# Changing a minibinder against a bacterial isomerase

The target is 5-carboxymethyl-2-hydroxymuconate isomerase from Thalassospira. The site of interest is formed by two helical stretches and their adjoining loops.

Target sequence: MPILTLTVSPALVEPLTLVADDVADHLLGIIREHLAPRAGTEQIMFVPALEVVRGCALLAKLEHRASESRSMEIRKACADAIAHFLAQKFATSVRVRLIALDPQNIGASDIGVEAGL

Starting minibinder, 86 residues: GLSAADVASETIRLKGEHGEIILAIRIDERGDLQLASAAVFPKPGATKAERAADWEEAMRRVRRKAPEYRERLLEILRELRRRARR

Predicted starting complex, target first:
């Protein structure tokens, strides 16, 4: 269930489109290394901001299920890896937040196009 | 260009093999470097992969000089704050 939303400064939207596949692949690798999710449950989305009024040019929010294997130390290491990679890729300020969610509070439904036929 | 209203901002022009990249950098409210703008001007016929390679090289150049950019921009901010105290 790890869901990464990368909110991108308008200034960086065009550069991001040039390297989007590489960025997505690298972020997926970081998620897999630190959070060990079930294969195929990861999601990564890039979202353009209208404007960055205050704060960093890149904001990564990674929502994931809480578990004993996802300690604060692991979450900090994951956040550091994401921040370091993005800061190197775009030479700009980065904010990263890992948000652990109680599995009992998550209602989920994943369906494909054919499921609604 | 830079103006008095664009305090602690600098324009960086980077020529790559397949075009030109023009960046504006500034110091944010936390004292960290931030890209305020990025414009990519590819040569005719440049592929997406070629433009991506130019971006990667541009970012390497910026990271290599980041301490120098930061120091210069912070000095500009300090000078402006000295003037503003009057």
């Amino acid at each position: 269930m790890p869901i990464l939303t990368l909110t991108v400064s308008p200034a960086l939207v065009e550069p991001l489109t040039l390297v989007a596949d590489d960025v997505a692949d690298h972020l997926l690798g970081i998620i897999r290394e630190h959070l060990a999710p079930r294969a195929g449950t990861e999601q990564i989305m890039f979202v353009p901001a209208l404007e960055v009024v205050r704060g960093c040019a890149l904001l990564a929010k990674l929502e994931h299920r809480a578990s004993e294997s996802r300690s604060m130390e692991i979450r900090k290491a994951c956040a550091d890896a994401i921040a370091h990679f993005l800061a190197q890729k775009f030479a700009t300020s980065v904010r990263v937040r890992l948000i652990a969610l109680d599995p009992q509070n998550i209602g989920a439904s994943d369906i494909g196009v054919e499921a609604g036929l | 260009g830079l103006s008095a209203a664009d305090v602690a901002s600098e324009t960086i022009r980077l020529k790559g093999e397949h075009g030109e990249i023009i960046l504006a950098i500034r110091i944010d409210e936390r004292g960290d470097l931030q890209l305020a703008s990025a414009a990519v001007f590819p040569k005719p016929g440049a592929t997406k992969a070629e433009r991506a390679a130019d971006w990667e090289e541009a970012m390497r150049r910026v990271r290599r000089k980041a301490p120098e950019y930061r120091e210069r921009l912070l000095e500009i901010l300090r000078e402006l704050r000295r003037r503003a105290r009057r």

Every structure and binding outcome here is a prediction, with no experiment behind it. Each mutant is made from and compared with the best design so far, the incumbent, and its changes carry forward only if it takes that place.

## D28N, L33Y, E56L and V62F

The starting design has no reliable placement on the target. What do D to N at position 28, L to Y at 33, E to L at 56 and V to F at 62 do to affinity?

They lower predicted affinity. The mutant cannot be placed either, so no contacts explain why.

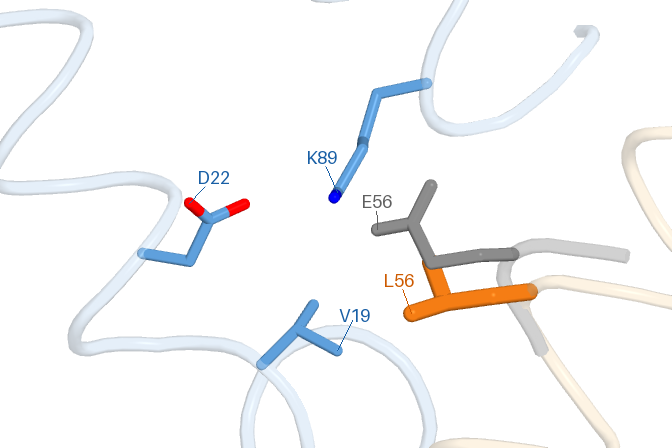
Binder change E56L beside target V19, D22 and K89, with the old side chain gray, the new one orange and target residues blue. Throughout, dashed lines are the polar contacts of just the one model drawn; the text counts only contacts that most of the models share.

## M59Y

What would you expect from M to Y at position 59, a helix residue with no dependable contacts yet?

Probably weaker binding, by prediction. Tyrosine is bulkier and stiffer than methionine, but with the placement still uncertain, the cause is unclear.

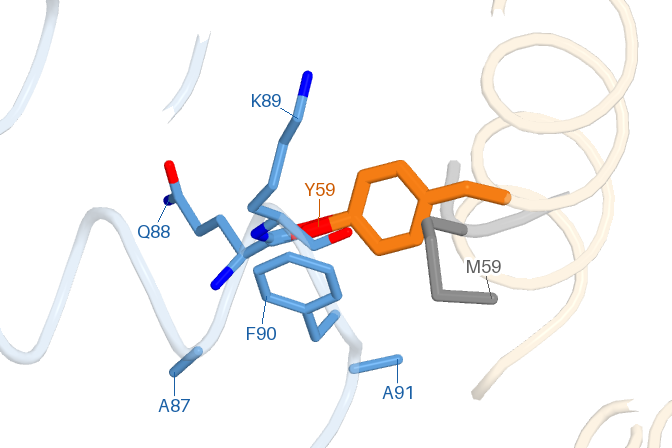
M59Y with target residues A87 through A91.

## L35M

Binder L35, on the third strand, also lacks established contacts. Should we expect L to M at position 35 to boost binding?

Yes, a boost is predicted, and this mutant becomes the incumbent. The binder now has a credible placement, with M35 resting on target L12 and its backbone hydrogen bonding to target T92. Methionine may fit between these loops more easily than leucine.

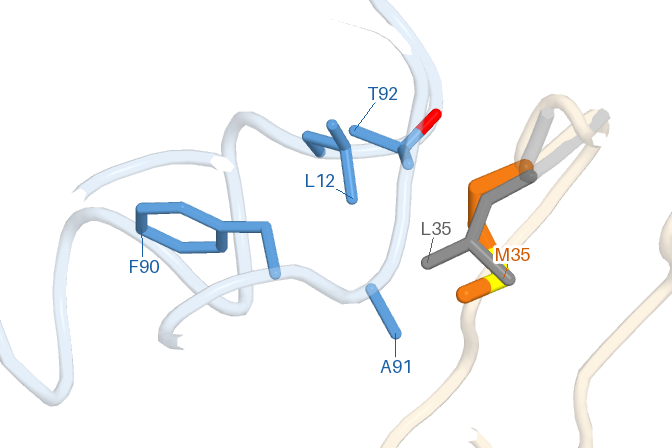
L35M with target L12, F90, A91 and T92.

## Q34H and M35V

Binder Q34 touches target A57 and hydrogen bonds to target S93 and the G55 backbone, while M35 meets target L12 and T92. Does the design bind better with Q to H at position 34 and M to V at 35?

Yes, it is predicted to, and both changes stay. H34 lies against target T92. V35 keeps the T92 bond, touches target A91 and pairs with its backbone. Binder S37 gains contact with target A11, and the V40 backbone bonds to target E14.

Meanwhile, binder E29 leaves target R54 and G55, and binder R30 escapes the like charge of target R95. The strand seems to settle more snugly along the site, though neither change can take sole credit.

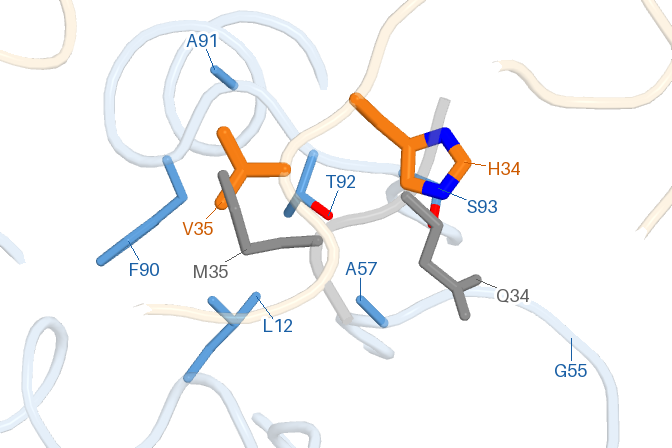
M35V and Q34H with target L12, G55, A57, A91, T92 and S93.

## A38V

Binder A38 shares a backbone hydrogen bond with target A11 and sits against target P15. Is A to V at position 38 favourable or unfavourable?

Strongly unfavourable, as modelled. V38 touches both residues, but the backbone bond disappears. Binder S37 also loses target A11, and V40 loses target E14 and L18. The branched side chain probably props the strand away from the surface.

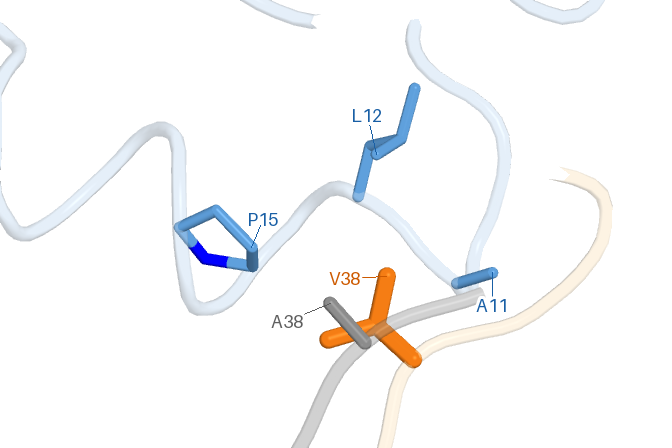
A38V with target A11, L12 and P15.

## V35H and K48F

Binder V35 holds target A91 and T92, while K48, in the helix, touches target L18 and bonds to the T17 backbone. What do V to H at position 35 and K to F at 48 do to affinity?

They lower predicted affinity sharply, leaving no trustworthy placement. Histidine may crowd the backbone pairing, and phenylalanine's side chain cannot hydrogen bond as lysine's does. Either could be responsible.

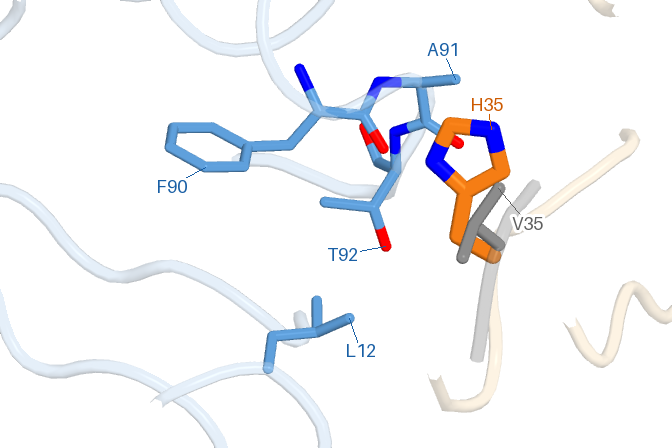
V35H laid onto the incumbent's pose, with target L12, F90, A91 and T92.

## A52L

Binder A52 only grazes target L18 and V19. What would you expect A to L at position 52 to do to binding?

Probably weaken it greatly: the computed complex loses its defined arrangement. Leucine suits such greasy neighbours chemically, so the likely problem is lack of room.

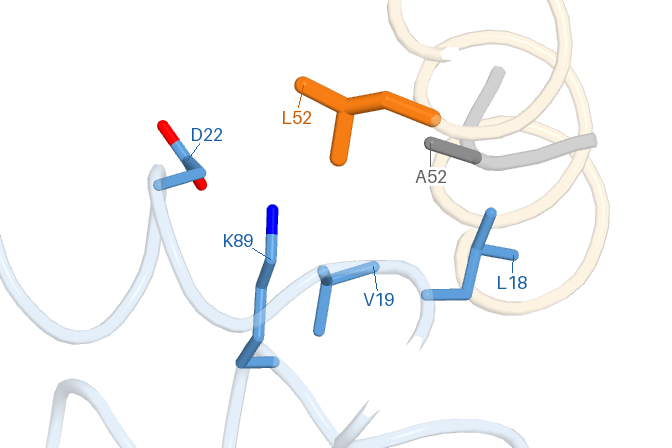
A52L with target L18, V19, D22 and K89.

## V35L, A38S, K48E and A52G

Binder V35 and A38 pair with the target backbone at A91 and A11, while K48 and A52 face target L18. Should we expect a boost from V to L at position 35, A to S at 38, K to E at 48 and A to G at 52?

No, expect a steep decline, with no reliable docking. Both strand anchors change, and glycine may loosen the helix, but the effects cannot be separated.

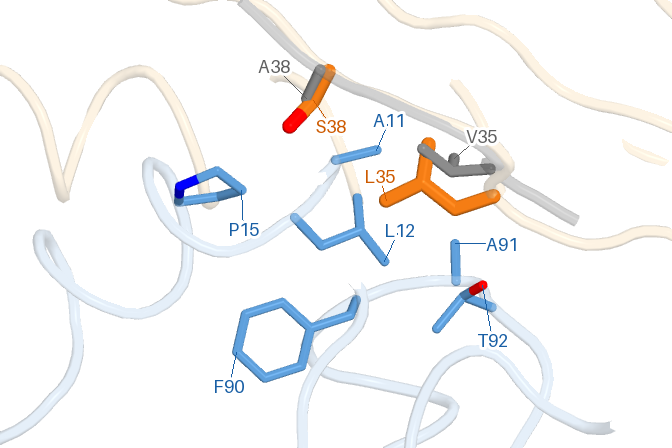
V35L and A38S laid onto the incumbent's pose, with target A11, L12, P15, F90, A91 and T92.

## E56I and V62Y

Binder E56 forms a salt bridge with target K89 close to the like-charged target D22, and V62 brushes target A91. Does the design bind better with E to I at position 56 and V to Y at 62?

No, predicted binding is far worse, and the placement becomes uncertain. Isoleucine cannot make the salt bridge, and tyrosine may be too large beside A91.

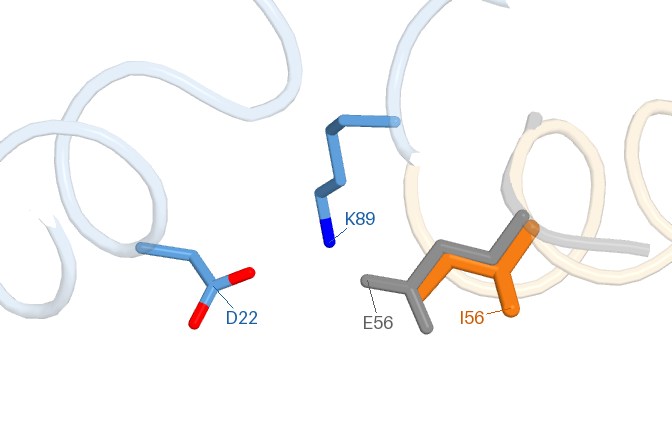
E56I laid onto the incumbent's pose, with target D22 and K89.

## R51E

Binder R51 leans on target L18. Is R to E at position 51 favourable or unfavourable?

Highly unfavourable in the prediction, which yields no convincing complex. Glutamate may cover L18 less well, and it adds negative charge to a helix facing a surface that includes target D22.

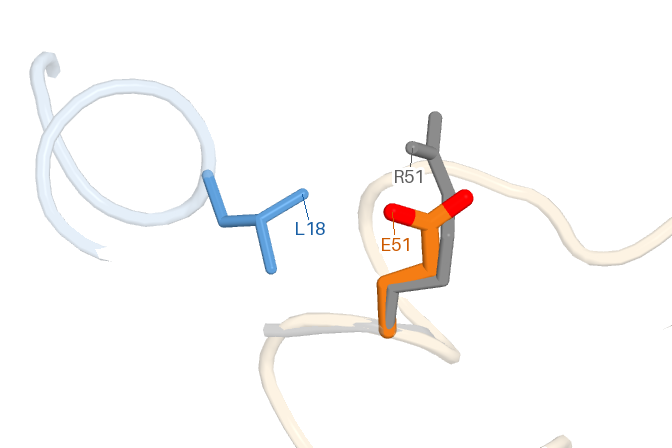
R51E laid onto the incumbent's pose, with target L18.

## L33Y and A38N

Binder L33 has no consistent target contact, whereas A38 sits against target A11 and P15. What do L to Y at position 33 and A to N at 38 do to affinity?

They greatly lower computed affinity, and the binder no longer docks reliably. Crowding at 38 would echo the valine result, though the tyrosine may contribute.

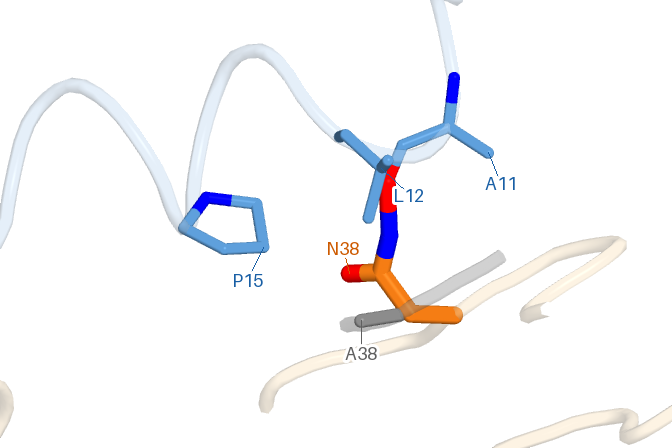
A38N with target A11, L12 and P15.

## V40I

Binder V40 touches target E14 and L18, and its backbone bonds to E14. What would you expect from V to I at position 40?

Probably stronger binding, by prediction, making this the incumbent. I40 keeps both E14 interactions and rests on target P15 in place of L18. The extra carbon may improve the fit enough to outweigh a lost hydrogen bond between binder K48 and target T17.

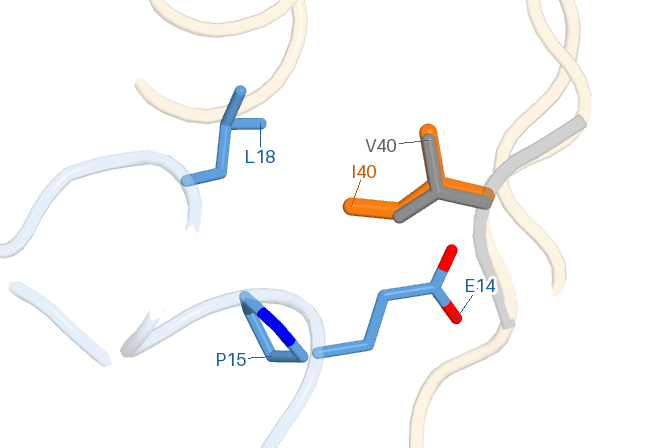
V40I with target E14, P15 and L18.

## S37R and R63D

Binder S37 touches target A11, while R63 lies along target Q88 and bonds to its backbone. Should we expect a boost from S to R at position 37 and R to D at 63?

No, expect a large decline, with no clear placement. Aspartate lacks arginine's reach and hydrogen bond donors, and arginine may crowd position 37.

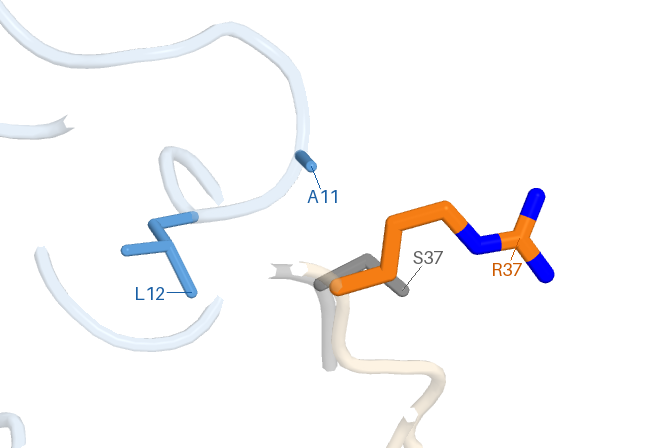
S37R with target A11 and L12.

## E56F

Binder E56 still sits near target D22, touching target K89 and pairing with its charge. Does the design bind better with E to F at position 56?

No, it is predicted to bind worse. The ring contacts target V19, D22 and K89, but this apparently fails to repay the lost salt bridge.

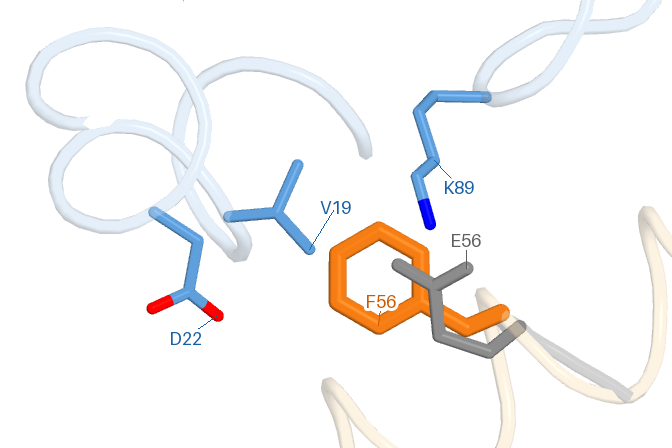
E56F with target V19, D22 and K89.

## V7E, K15P, R51Q and E56D

Binder V7 and K15 make no lasting target contact, R51 touches target L18, and E56 pairs with target K89. Is combining V to E at position 7, K to P at 15, R to Q at 51 and E to D at 56 favourable or unfavourable?

Favourable, as computed, and all four carry forward. Binder E7 and P15 stay out of the interface, while Q51 keeps the L18 contact, suggesting that position 51 needs no positive charge. D56 retains the salt bridge without the close approach to target D22. Reduced repulsion is plausible, but no change is tested alone.

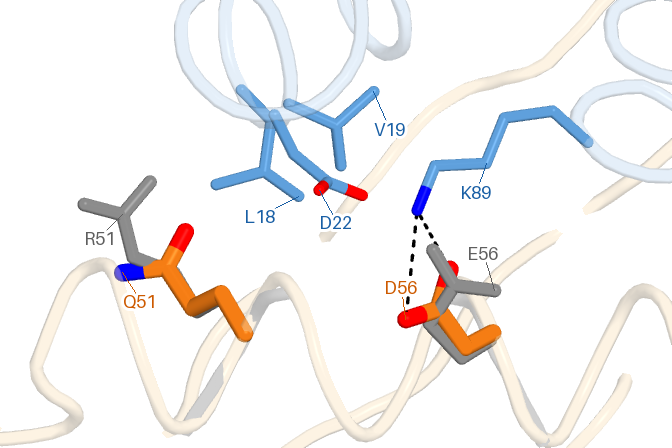
E56D and R51Q with target L18, V19, D22 and K89.

## A36E, A38V, I40T and K48A

Binder A36 skims target S9, A11 and L12; A38 and I40 both meet target P15; and K48 touches target L18. What do A to E at position 36, A to V at 38, I to T at 40 and K to A at 48 do to affinity?

They cut predicted affinity severely, leaving no dependable pose. Valine at 38 is very costly alone in an earlier mutant, and trimming 40 and 48 may remove useful packing.

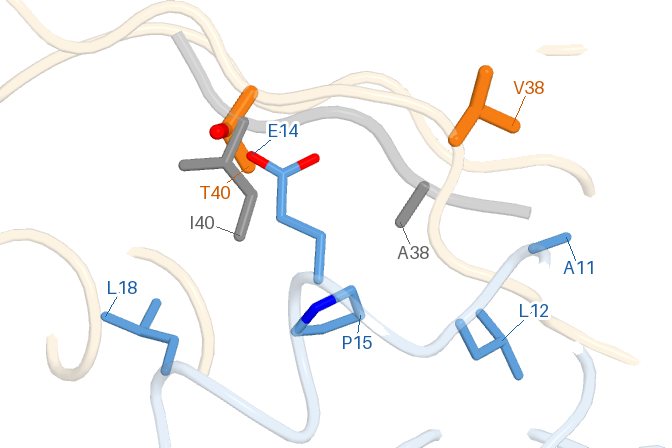
I40T and A38V laid onto the incumbent's pose, with target A11, L12, E14, P15 and L18.

## A39R

Binder A39 just reaches target E14. What would you expect A to R at position 39 to do to binding?

Probably nothing: the prediction is about level, so the incumbent stays. R39 gains a salt bridge with E14, but the cost of shedding water and ordering a long side chain may cancel the benefit.

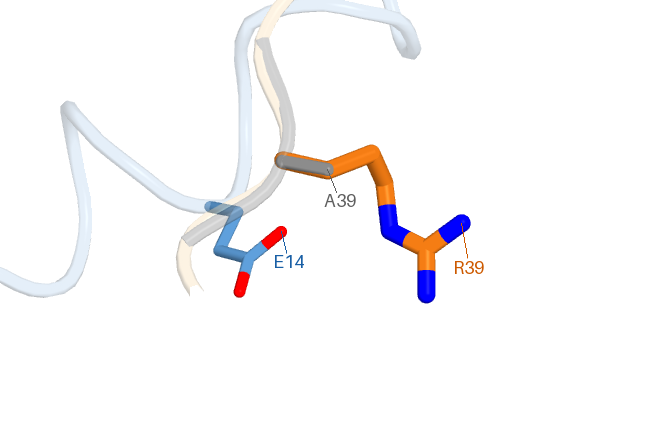
A39R with target E14.

## A36Y, K48E, A52F and R63W

Binder A36 skims the loop around target A11, K48 and A52 face target L18, and R63 bonds to target Q88. Should we expect a boost from A to Y at position 36, K to E at 48, A to F at 52 and R to W at 63?

No, expect a major decline and no settled complex. Bulk at 52 recalls the leucine result, though the other rings or the charge reversal could matter too.

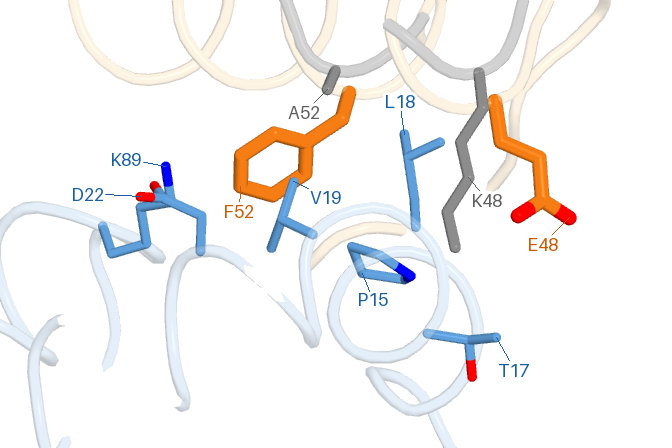
A52F and K48E laid onto the incumbent's pose, with target P15, T17, L18, V19, D22 and K89.

## S37G and A53R

Binder S37 rests on target A11, and A53 has no regular target partner. Does the design bind better with S to G at position 37 and A to R at 53?

No, predicted binding is about the same, and neither change is kept. G37 lightly brushes target A11 and L12, while R53 finds no steady partner. The serine side chain seems to contribute little.

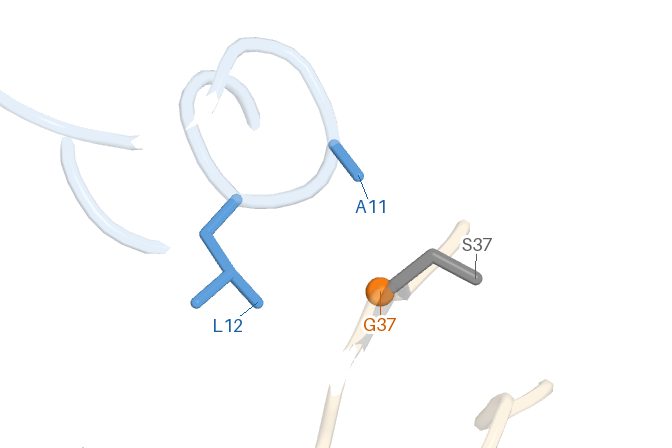
S37G with target A11 and L12.

## The resulting design

The best design is the mutant that adds V7E, K15P, R51Q and E56D to the earlier Q34H, L35V (by way of methionine) and V40I. It is predicted to bind far better than the start, with a confidently modelled interface.

Final sequence: GLSAADEASETIRLPGEHGEIILAIRIDERGDLHVASAAIFPKPGATKAEQAADWDEAMRRVRRKAPEYRERLLEILRELRRRARR

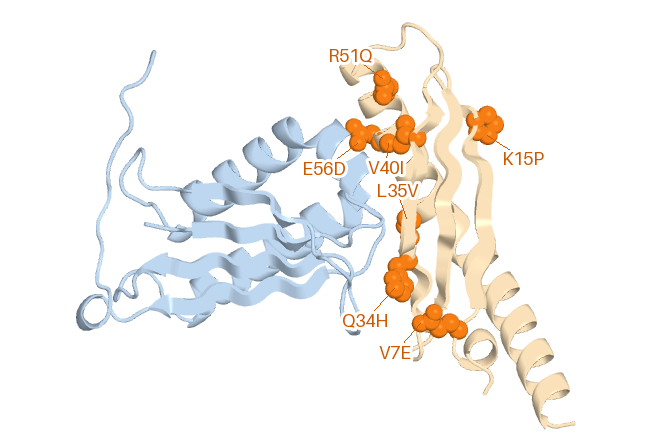
The whole final complex, with the target pale blue, the binder pale orange and side chains that differ from the start as orange spheres.

## What this target wants

The predictions favour a binder strand lying close enough to hydrogen bond through its backbone. That means compact valine at 35 against target A91, tiny alanine at 38 against target A11 and P15, and hydrophobic isoleucine at 40 over target E14 and P15. Binder H34 adds contact with target T92.

On the binder helix, they favour long, non-acidic side chains at 48 and 51 over target L18, a small residue at 52, an acid at 56 for target K89, and arginine at 63 to hydrogen bond with target Q88. Binder W55, M59 and V62 together cover target P15, F90 and A91 with hydrophobic surface. W55 also bonds to the target K89 backbone, though no mutant tests its importance.

The single changes argue most clearly against bulk at 38 or 52, glutamate at 51, and trading the salt bridge at 56 for an aromatic ring. An extra salt bridge from position 39 brings no predicted gain.